Biochemist: The target is a DUF4286 family protein from Actinomycetes, possibly just one domain of it. The site mixes small nonpolar patches with charged side chains and exposed backbone, so a binder has to bury the former while finding partners for the polar groups.

The target sequence: MAANVMVVLSNSKPELDAEFNDWYTNVHVVDVVDKLDGFESAQRFELVPNQIEQGEYRYLAIYEIAEGRLEDAQRAQAYQRKERAEALAAGRKPWIESRAGELFDGEHRTWFFTSMGKPYHRGDAAQAQELPDDAVDEVAQGAAK

The starting binder, a 63-residue miniprotein: NKLSEAKEMLRKLIKEFDEKYAKNMSSEEYRKLMKQIDKLIDEIEALQANGGGKGKFSSSFLI

Computed backbone of the complex, before any changes:
Amino acid sequence: MAANVMVVLSNSKPELDAEFNDWYTNVHVVDVVDKLDGFESAQRFELVPNQIEQGEYRYLAIYEIAEGRLEDAQRAQAYQRKERAEALAAGRKPWIESRAGELFDGEHRTWFFTSMGKPYHRGDAAQAQELPDDAVDEVAQGAAK
Amino acid sequence: NKLSEAKEMLRKLIKEFDEKYAKNMSSEEYRKLMKQIDKLIDEIEALQANGGGKGKFSSSFLI
């Protein structure tokens, strides 16, 4: 269960979509997770076509942030953004490679979210109804198939 | 040229950010300045990818 997440919605420049995805998947998420304190994992998703609601963003990235590390992750992101600005102004390479202006089409959106509680799984409500308060244990969950 | 101008503006915004940060910048002011800085970064990166000076026909690729 993820305690906290950072969610990024983005679009690629149409003519650079293949390069955007290669860089994002193989370079960018790796840099964020391995270099920025508090980030534990990343997974990228593509908008499903022809759904009822039309999305404005084709790509979603979800980064998991360890329990108790949300403030660390936010500070690390703020530091990286500032360092990137300073490096580009000085003509240096930033610590994390930055290609957003080259590859992204328009603005991206970034938000942090924190967990509101345990995940619900199919059947949890019915099982809780049928069992005494102390019946939920490792054996019932692990052995019952 | 446009790349030079964008870098100079970026230096100015970084200086403004540092000065205000030292004076307990509000959350709203932080967001505004960081958005302006990110916009310039995107412009610089786009200009560098296009050979650093074509400028006049850049459509909006801004934040």
């Amino acid at each position: 269960m993820a305690a906290n997440v950072m969610v990024v919605l983005s679009n690629s420049k149409p003519e650079l979509d293949a390069e955007f995805n290669d860089w994002y998947t193989n370079v960018h998420v790796v840099d964020v997770v391995d270099k920025l304190d508090g980030f534990e994992s990343a997974q990228r998703f593509e908008l499903v076509p022809n759904q009822i609601e039309q999305g404005e963003y084709r790509y979603l990235a979800i980064y998991e942030i360890a329990e108790g590390r949300l403030e660390d992750a936010q500070r690390a992101q703020a530091y990286q953004r500032k360092e990137r600005a300073e490096a580009l102004a000085a003509g240096r390479k930033p610590w994390i490679e930055s290609r957003a202006g080259e590859l992204f089409d328009g603005e991206h959106r970034t938000w942090f979210f924190t967990s509101m509680g345990k995940p619900y799984h199919r059947g949890d409500a019915a099982q809780a109804q049928e069992l005494p308060d102390d019946a939920v244990d490792e054996v019932a969950q692990g052995a019952a198939k | 040229n446009k790349l030079s101008e964008a870098k100079e503006m970026l230096r100015k915004l970084i200086k403004e950010f540092d000065e205000k940060y030292a004076k307990n910048m509000s959350s709203e002011e932080y967001r505004k300045l960081m958005k302006q800085i990110d916009k310039l970064i995107d412009e610089i990166e786009a200009l560098q990818a296009n050979g650093g000076g074509k400028g006049k026909f850049s459509s909006s690729f801004l934040i």

Structural biologist: Nothing here comes from an assay; the structures and all effects on binding are model predictions. Two binder helices meet the target, and each mutant is compared with the baseline, the best design so far.

Biochemist: Take Leu10Phe + Asp18Glu. On the binder's first helix, Leu10 rests against target Ala85, Leu88 and Ala89, while Asp18 forms a salt bridge with target Lys82, near the like-charged Glu86. Does this impair binding?

Structural biologist: Yes, predicted binding is severely impaired, and no reliable pose emerges. A rigid ring may fit poorly against those alanines, but the longer acid could also contribute.

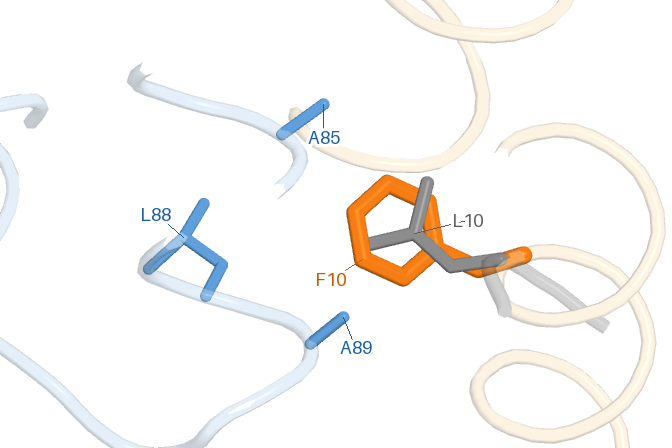
Leu10Phe beside target Ala85, Leu88 and Ala89, with the old side chain gray, the new one orange and target residues blue. Only one of the repeated predictions is pictured each time, with dashes for its possible hydrogen bonds; a bond that most other predictions lack is treated as absent in the text.

Biochemist: Leu10Arg + Lys35Asn + Ile63Arg changes that leucine again. Lys35, on the second helix, grazes target Glu107, and the terminal Ile63 lies against it. Is the interface damaged?

Structural biologist: Yes, binding likely suffers greatly, and the binder cannot be placed with confidence. Putting a charge on the nonpolar patch is a plausible cause, though it is not isolated.

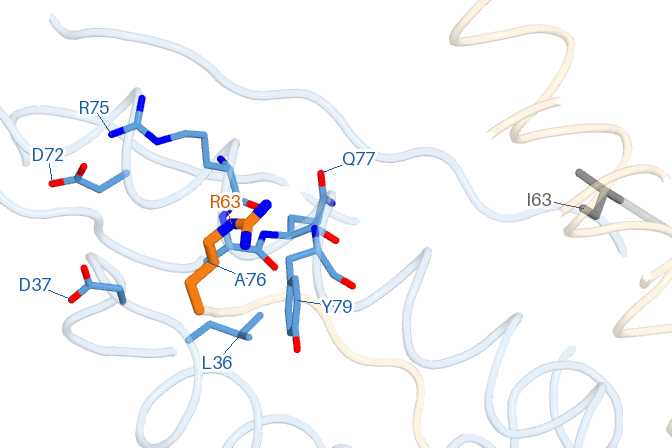
Ile63Arg overlaid on the baseline pose, with target Leu36, Asp37, Asp72, Arg75, Ala76, Gln77 and Tyr79.

Biochemist: In the first helix, Lys7 skims target Leu88, and Ile14 contacts target Ala85 and Glu86. True or false: Lys7Leu + Ile14Leu strengthens binding.

Structural biologist: True, predicted binding improves, and this becomes the baseline. Leu7 still only skims Leu88, while Leu14 keeps the old contacts and adds target Lys82. Branching farther from the backbone may help it reach the lysine's hydrocarbon stem, and leucine suits helices, but either substitution could be responsible.

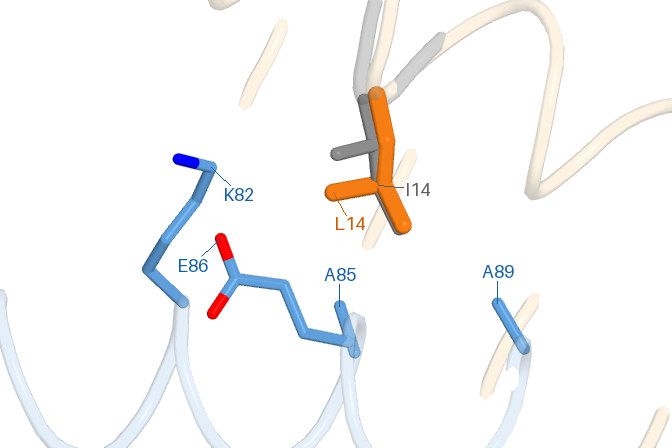
Ile14Leu with target Lys82, Ala85, Glu86 and Ala89.

Biochemist: On the second helix, Glu45 lies along target Ser98, Arg99 and Gly101, hydrogen bonding to Ser98 and the backbone of Ala100 and Gly101. Ala46 brushes target Gly101 and Glu102. Is Glu45Val + Ala46Leu likely to hurt?

Structural biologist: Yes, it is predicted to hurt badly, leaving no dependable pose. Valine cannot make the carboxylate's hydrogen bonds, which probably matters, although Leu46 might also crowd the site.

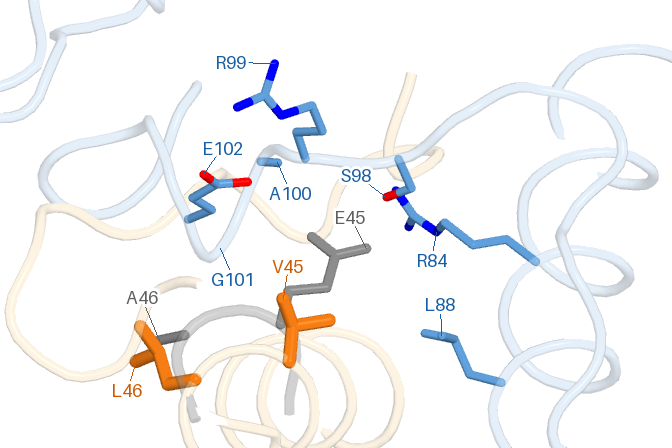
Glu45Val + Ala46Leu overlaid on the baseline pose, with target Arg84, Leu88 and Ser98 through Glu102.

Biochemist: Ala6 has no lasting target contact, Asp42 sits against target Gly101, and Ala46 brushes that same glycine. Does Ala6Leu + Asp42Ala + Ala46Asn bind more or less avidly than the baseline?

Structural biologist: About equally in the prediction, so the baseline stays. Asn46 hydrogen bonds to target Lys13, Ala42 hardly reaches Gly101, and Leu6 makes no steady contact. The pose shifts, with binder Ile44 meeting target Leu88 and Glu45 leaving target Arg99. Gains and losses may cancel.

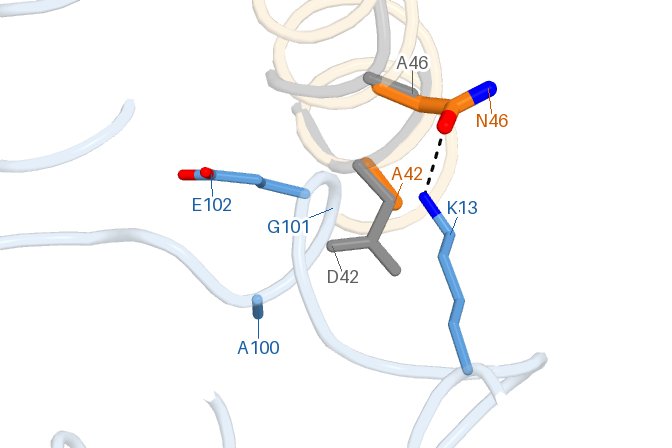
Ala46Asn + Asp42Ala with target Lys13, Ala100, Gly101 and Glu102.

Biochemist: Leu7Tyr + Glu45Asp alters the light contact with target Leu88 and the hydrogen bonds around target Ser98. Is binding impaired?

Structural biologist: Yes, heavily, by prediction, with no trustworthy pose. Aspartate keeps the charge but is one methylene shorter, so reach may matter as well as charge. The tyrosine's share is unknown.

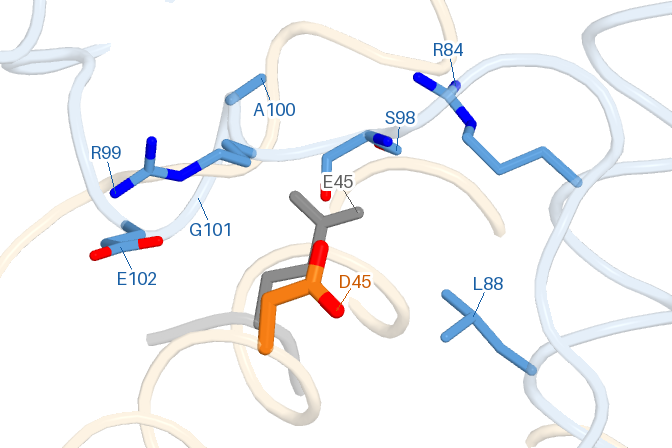
Glu45Asp overlaid on the baseline pose, with target Arg84, Leu88 and Ser98 through Glu102.

Biochemist: Leu7 grazes target Leu88, and Leu10 covers it along with Ala85 and Ala89. Does Leu7Ile + Leu10Val damage the interface?

Structural biologist: Yes, binding likely suffers a great deal. The pose shifts and Ile7 reaches target Ala89, but Val10 retains only Ala85. Valine appears too short to span the patch.

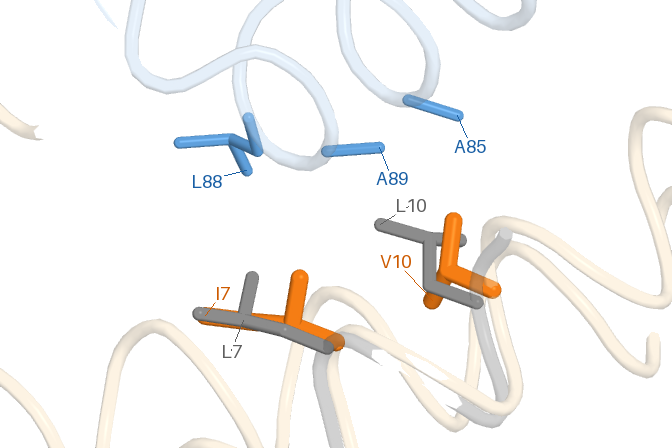
Leu10Val + Leu7Ile with target Ala85, Leu88 and Ala89.

Biochemist: Leu10 covers that patch, and Leu14 lies against target Lys82, Ala85 and Glu86. True or false: Leu10Val + Leu14His strengthens binding.

Structural biologist: False; predicted binding gets much weaker, and the placement is uncertain. Valine is again suspect, and a polar ring may cover Ala85 poorly.

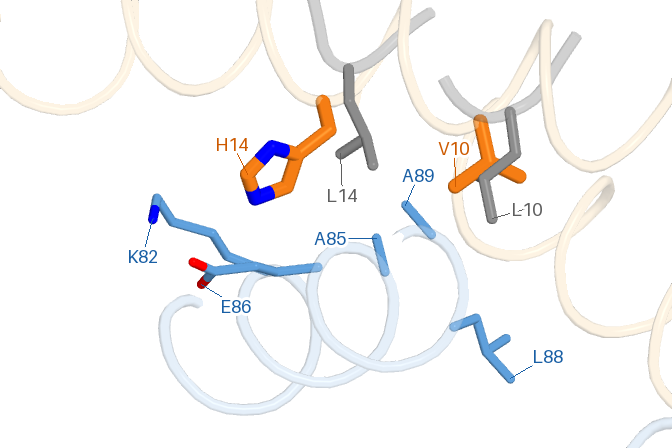
Leu14His + Leu10Val with target Lys82, Ala85, Glu86, Leu88 and Ala89.

Biochemist: Would Leu10Met + Asp18Glu hurt? It replaces the leucine over target Ala85, Leu88 and Ala89, and the acid paired with target Lys82.

Structural biologist: Yes, the predicted harm is large. Glu18 keeps the salt bridge and remains near Glu86, but Met10 holds only Ala85. Binder Leu14 also loses Lys82, and binder Asp38 loses its salt bridge to target Arg84. Leucine's branched shape seems to matter beyond its hydrophobicity, though Glu18 is not cleared.

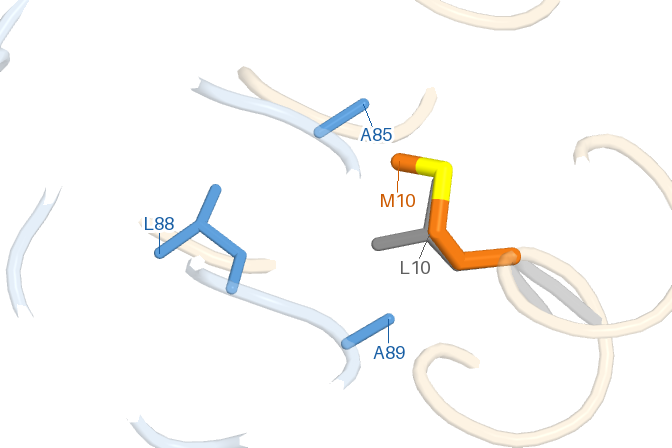
Leu10Met with target Ala85, Leu88 and Ala89.

Biochemist: Lys32 in the second helix and Ser58 in the tail have no steady target contacts, while Ala46 brushes target Gly101 and Glu102. Is Lys32Ser + Ala46Asn + Ser58Ala more or less avid?

Structural biologist: Predicted avidity is about equal, and the baseline is retained. Asn46 again hydrogen bonds to target Lys13, and the other two stay unengaged. The bond may gain little because water competes for both partners.

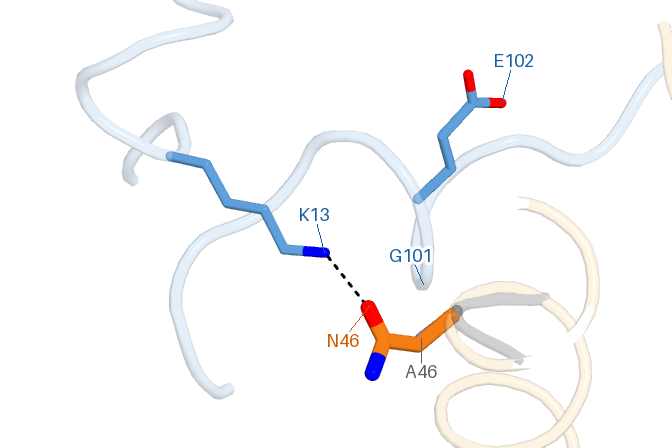
Ala46Asn with target Lys13, Gly101 and Glu102.

Biochemist: Asp42 and Ala46 both border target Gly101, flanking Glu45 and its hydrogen bonds. Does Asp42Thr + Glu45Leu + Ala46Asn impair binding?

Structural biologist: Yes, drastically in the model, which finds no convincing pose. Asn46 and removal of Asp42 have been tolerated, so suspicion falls on Leu45, which offers the target backbone no hydrogen bond acceptor.

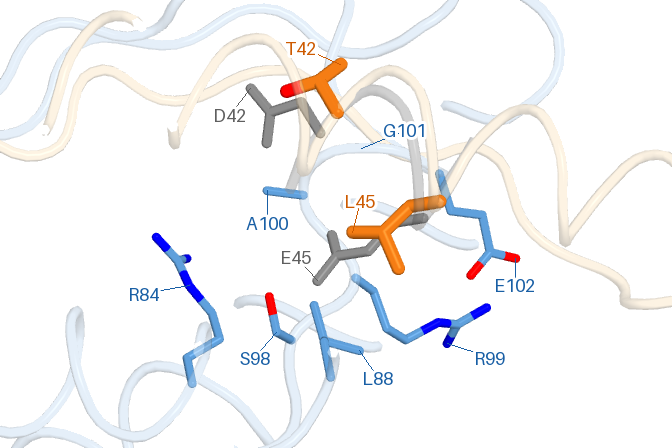
Glu45Leu + Asp42Thr overlaid on the baseline pose, with target Arg84, Leu88 and Ser98 through Glu102.

Biochemist: Leu7 skims target Leu88, Leu14 contacts target Lys82, Ala85 and Glu86, and second-helix Asp38 forms salt bridges with target Arg81 and Arg84. Does Leu7Ser + Leu14Ile + Asp38Trp damage the interface?

Structural biologist: Yes, binding likely suffers severely, and no pose is credible. Ile14 was compatible with the starting pose, so I suspect tryptophan, which adds bulk and deprives the arginines of a countercharge. Ser7 may contribute.

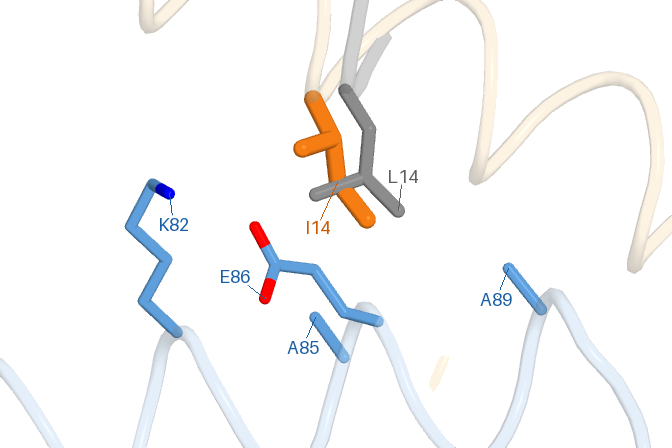
Leu14Ile with target Lys82, Ala85, Glu86 and Ala89.

Biochemist: Asp38 pairs with those target arginines, and Glu45 bonds to target Ser98 and the nearby backbone. True or false: Asp38Pro + Glu45Lys strengthens binding.

Structural biologist: False; computed binding is far weaker, without a reliable pose. Proline removes an acid and could disrupt the helix, while lysine reverses the charge and cannot accept those hydrogen bonds. Either might suffice.

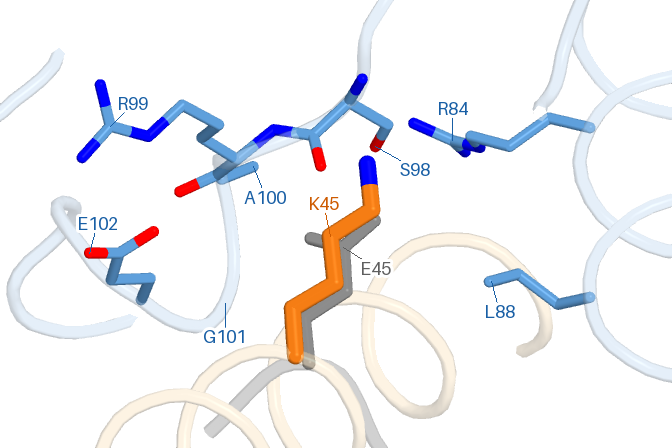
Glu45Lys overlaid on the baseline pose, with target Arg84, Leu88 and Ser98 through Glu102.

Biochemist: Second-helix Ile41 nestles against target Arg84, Ala85 and Leu88. Ala46 brushes target Gly101 and Glu102, and Phe57 in the tail has no lasting contact. Is Ile41Val + Ala46Asn + Phe57Tyr likely to hurt?

Structural biologist: No, it is predicted to help, and it becomes the baseline. Val41 keeps the same partners, Asn46 bonds to target Lys13, and Tyr57 stays unengaged. Binder Asp42 gains a salt bridge with Arg84, while Glu45 loses contact with target Arg99. Since earlier Asn46 mutants brought no gain, the smaller valine may be letting the helix settle better, but nothing isolates it.

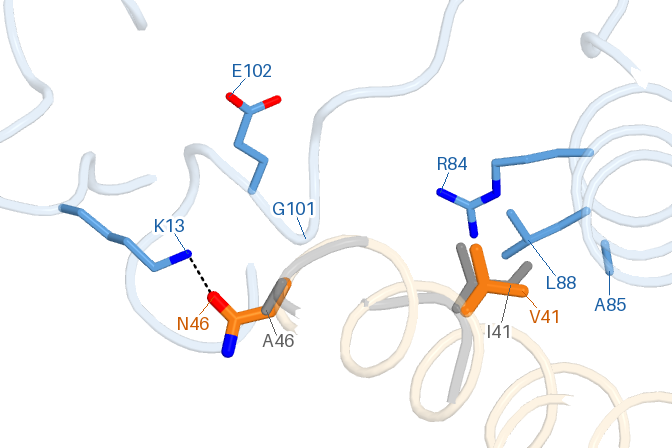
Ile41Val + Ala46Asn with target Lys13, Arg84, Ala85, Leu88, Gly101 and Glu102.

Biochemist: First-helix Phe17 leans on target Lys82, and Ser59 in the tail has no steady partner. Does Phe17Val + Ser59Thr bind more or less avidly?

Structural biologist: Less avidly, the model says. Val17 scarcely reaches Lys82, binder Leu14 loses it too, and Thr59 stays unengaged. The large ring probably helps enclose the lysine's stem.

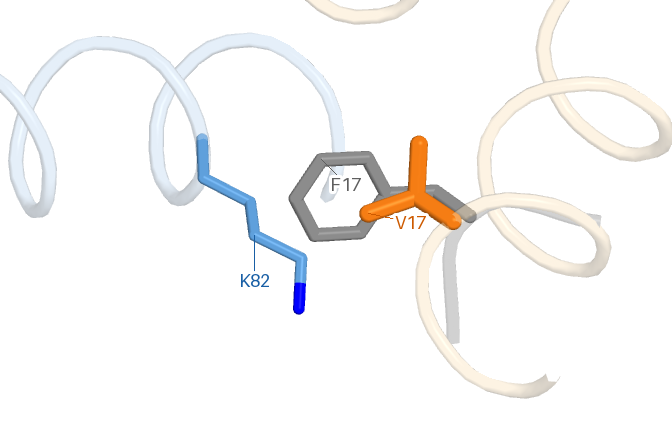
Phe17Val with target Lys82.

Biochemist: Arg11 hydrogen bonds to the backbone of target Ala89, Leu14 contacts target Lys82, Ala85 and Glu86, and second-helix Ala49 meets target Glu102. Does Arg11Leu + Leu14Phe + Ala49Tyr impair binding?

Structural biologist: Yes, predicted binding falls sharply, and no pose is dependable. A hydrogen bond donor disappears and two rings may overfill close contacts; their effects cannot be separated.

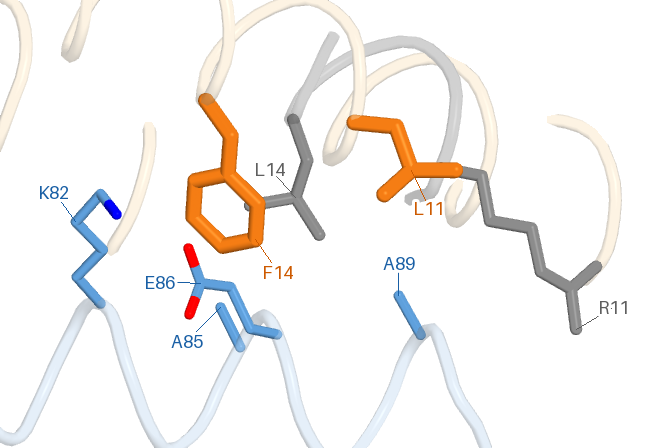
Leu14Phe + Arg11Leu with target Lys82, Ala85, Glu86 and Ala89.

Biochemist: Tyr57Gln + Ser59Asp + Phe61Leu changes tail residues with no steady target contacts. Is the interface damaged?

Structural biologist: No, binding likely holds, and the baseline stays. The replacements form no lasting contacts either, so these positions seem permissive.

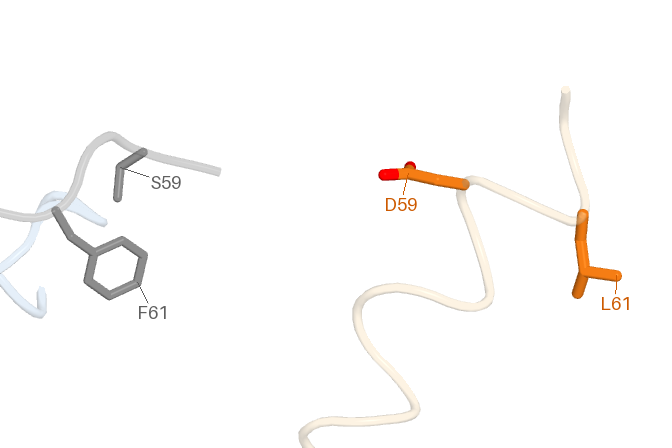
Phe61Leu + Ser59Asp, with the baseline binder overlaid on the new pose and no target residue near enough to draw.

Biochemist: Second-helix Ile44 now rests against target Leu88, and Phe61 is unengaged. True or false: Ile44Phe + Phe61Leu strengthens binding.

Structural biologist: False; predicted binding gets weaker. Phe44 still contacts Leu88 and binder Leu7 gains target Ala89, but Leu10 loses target Ala85. Leu61 remains unengaged and was tolerated before, so the ring at 44 probably disturbs the neighboring packing.

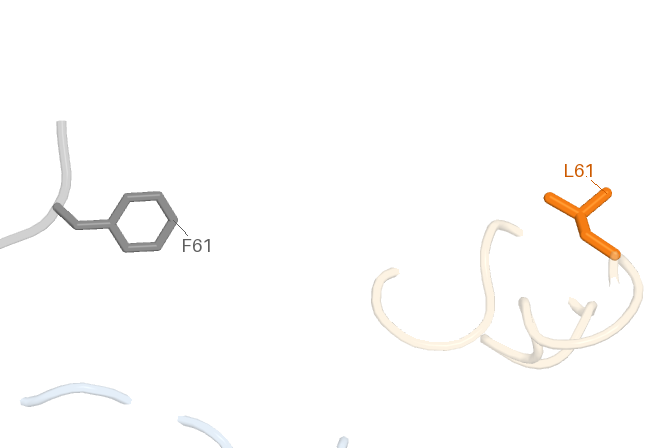
Phe61Leu, with the baseline binder overlaid on the new pose and no target residue near enough to draw.

Biochemist: Which design comes out best overall?

Structural biologist: The one carrying Lys7Leu + Ile14Leu + Ile41Val + Ala46Asn + Phe57Tyr. It is predicted to bind far better than the start, with a confidently modelled interface.

Its sequence: NKLSEALEMLRKLLKEFDEKYAKNMSSEEYRKLMKQIDKLVDEIENLQANGGGKGKYSSSFLI

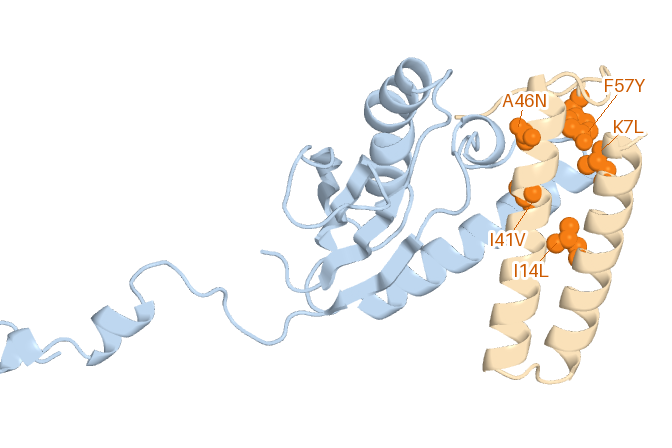
The final complex, with the target pale blue, the binder pale orange and side chains that differ from the start as orange spheres.

Biochemist: So what does this target want from a binder?

Structural biologist: The predictions favor closely fitted aliphatic side chains over target Ala85, Leu88 and Ala89: binder Leu10 above all, supported by Leu7, Leu14, Val41 and Ile44, with Phe17 against target Lys82.

They also favor well-placed polar partners. Binder Glu45 bonds to target Ser98 and the Ala100 and Gly101 backbone, Asp38 pairs with target Arg81 and Arg84, Asp18 with Lys82, and Arg11 with the Ala89 backbone. The bonds from binder Asp42 and Asn46 look less essential, and the tail positions from 57 to 61 that were varied appear tolerant.

Most of this is inferred from combined substitutions, but the predictions argue against replacing binder Leu10 or Glu45 even conservatively, removing the acid at 38, shrinking Phe17, or putting rings at 14 or 44.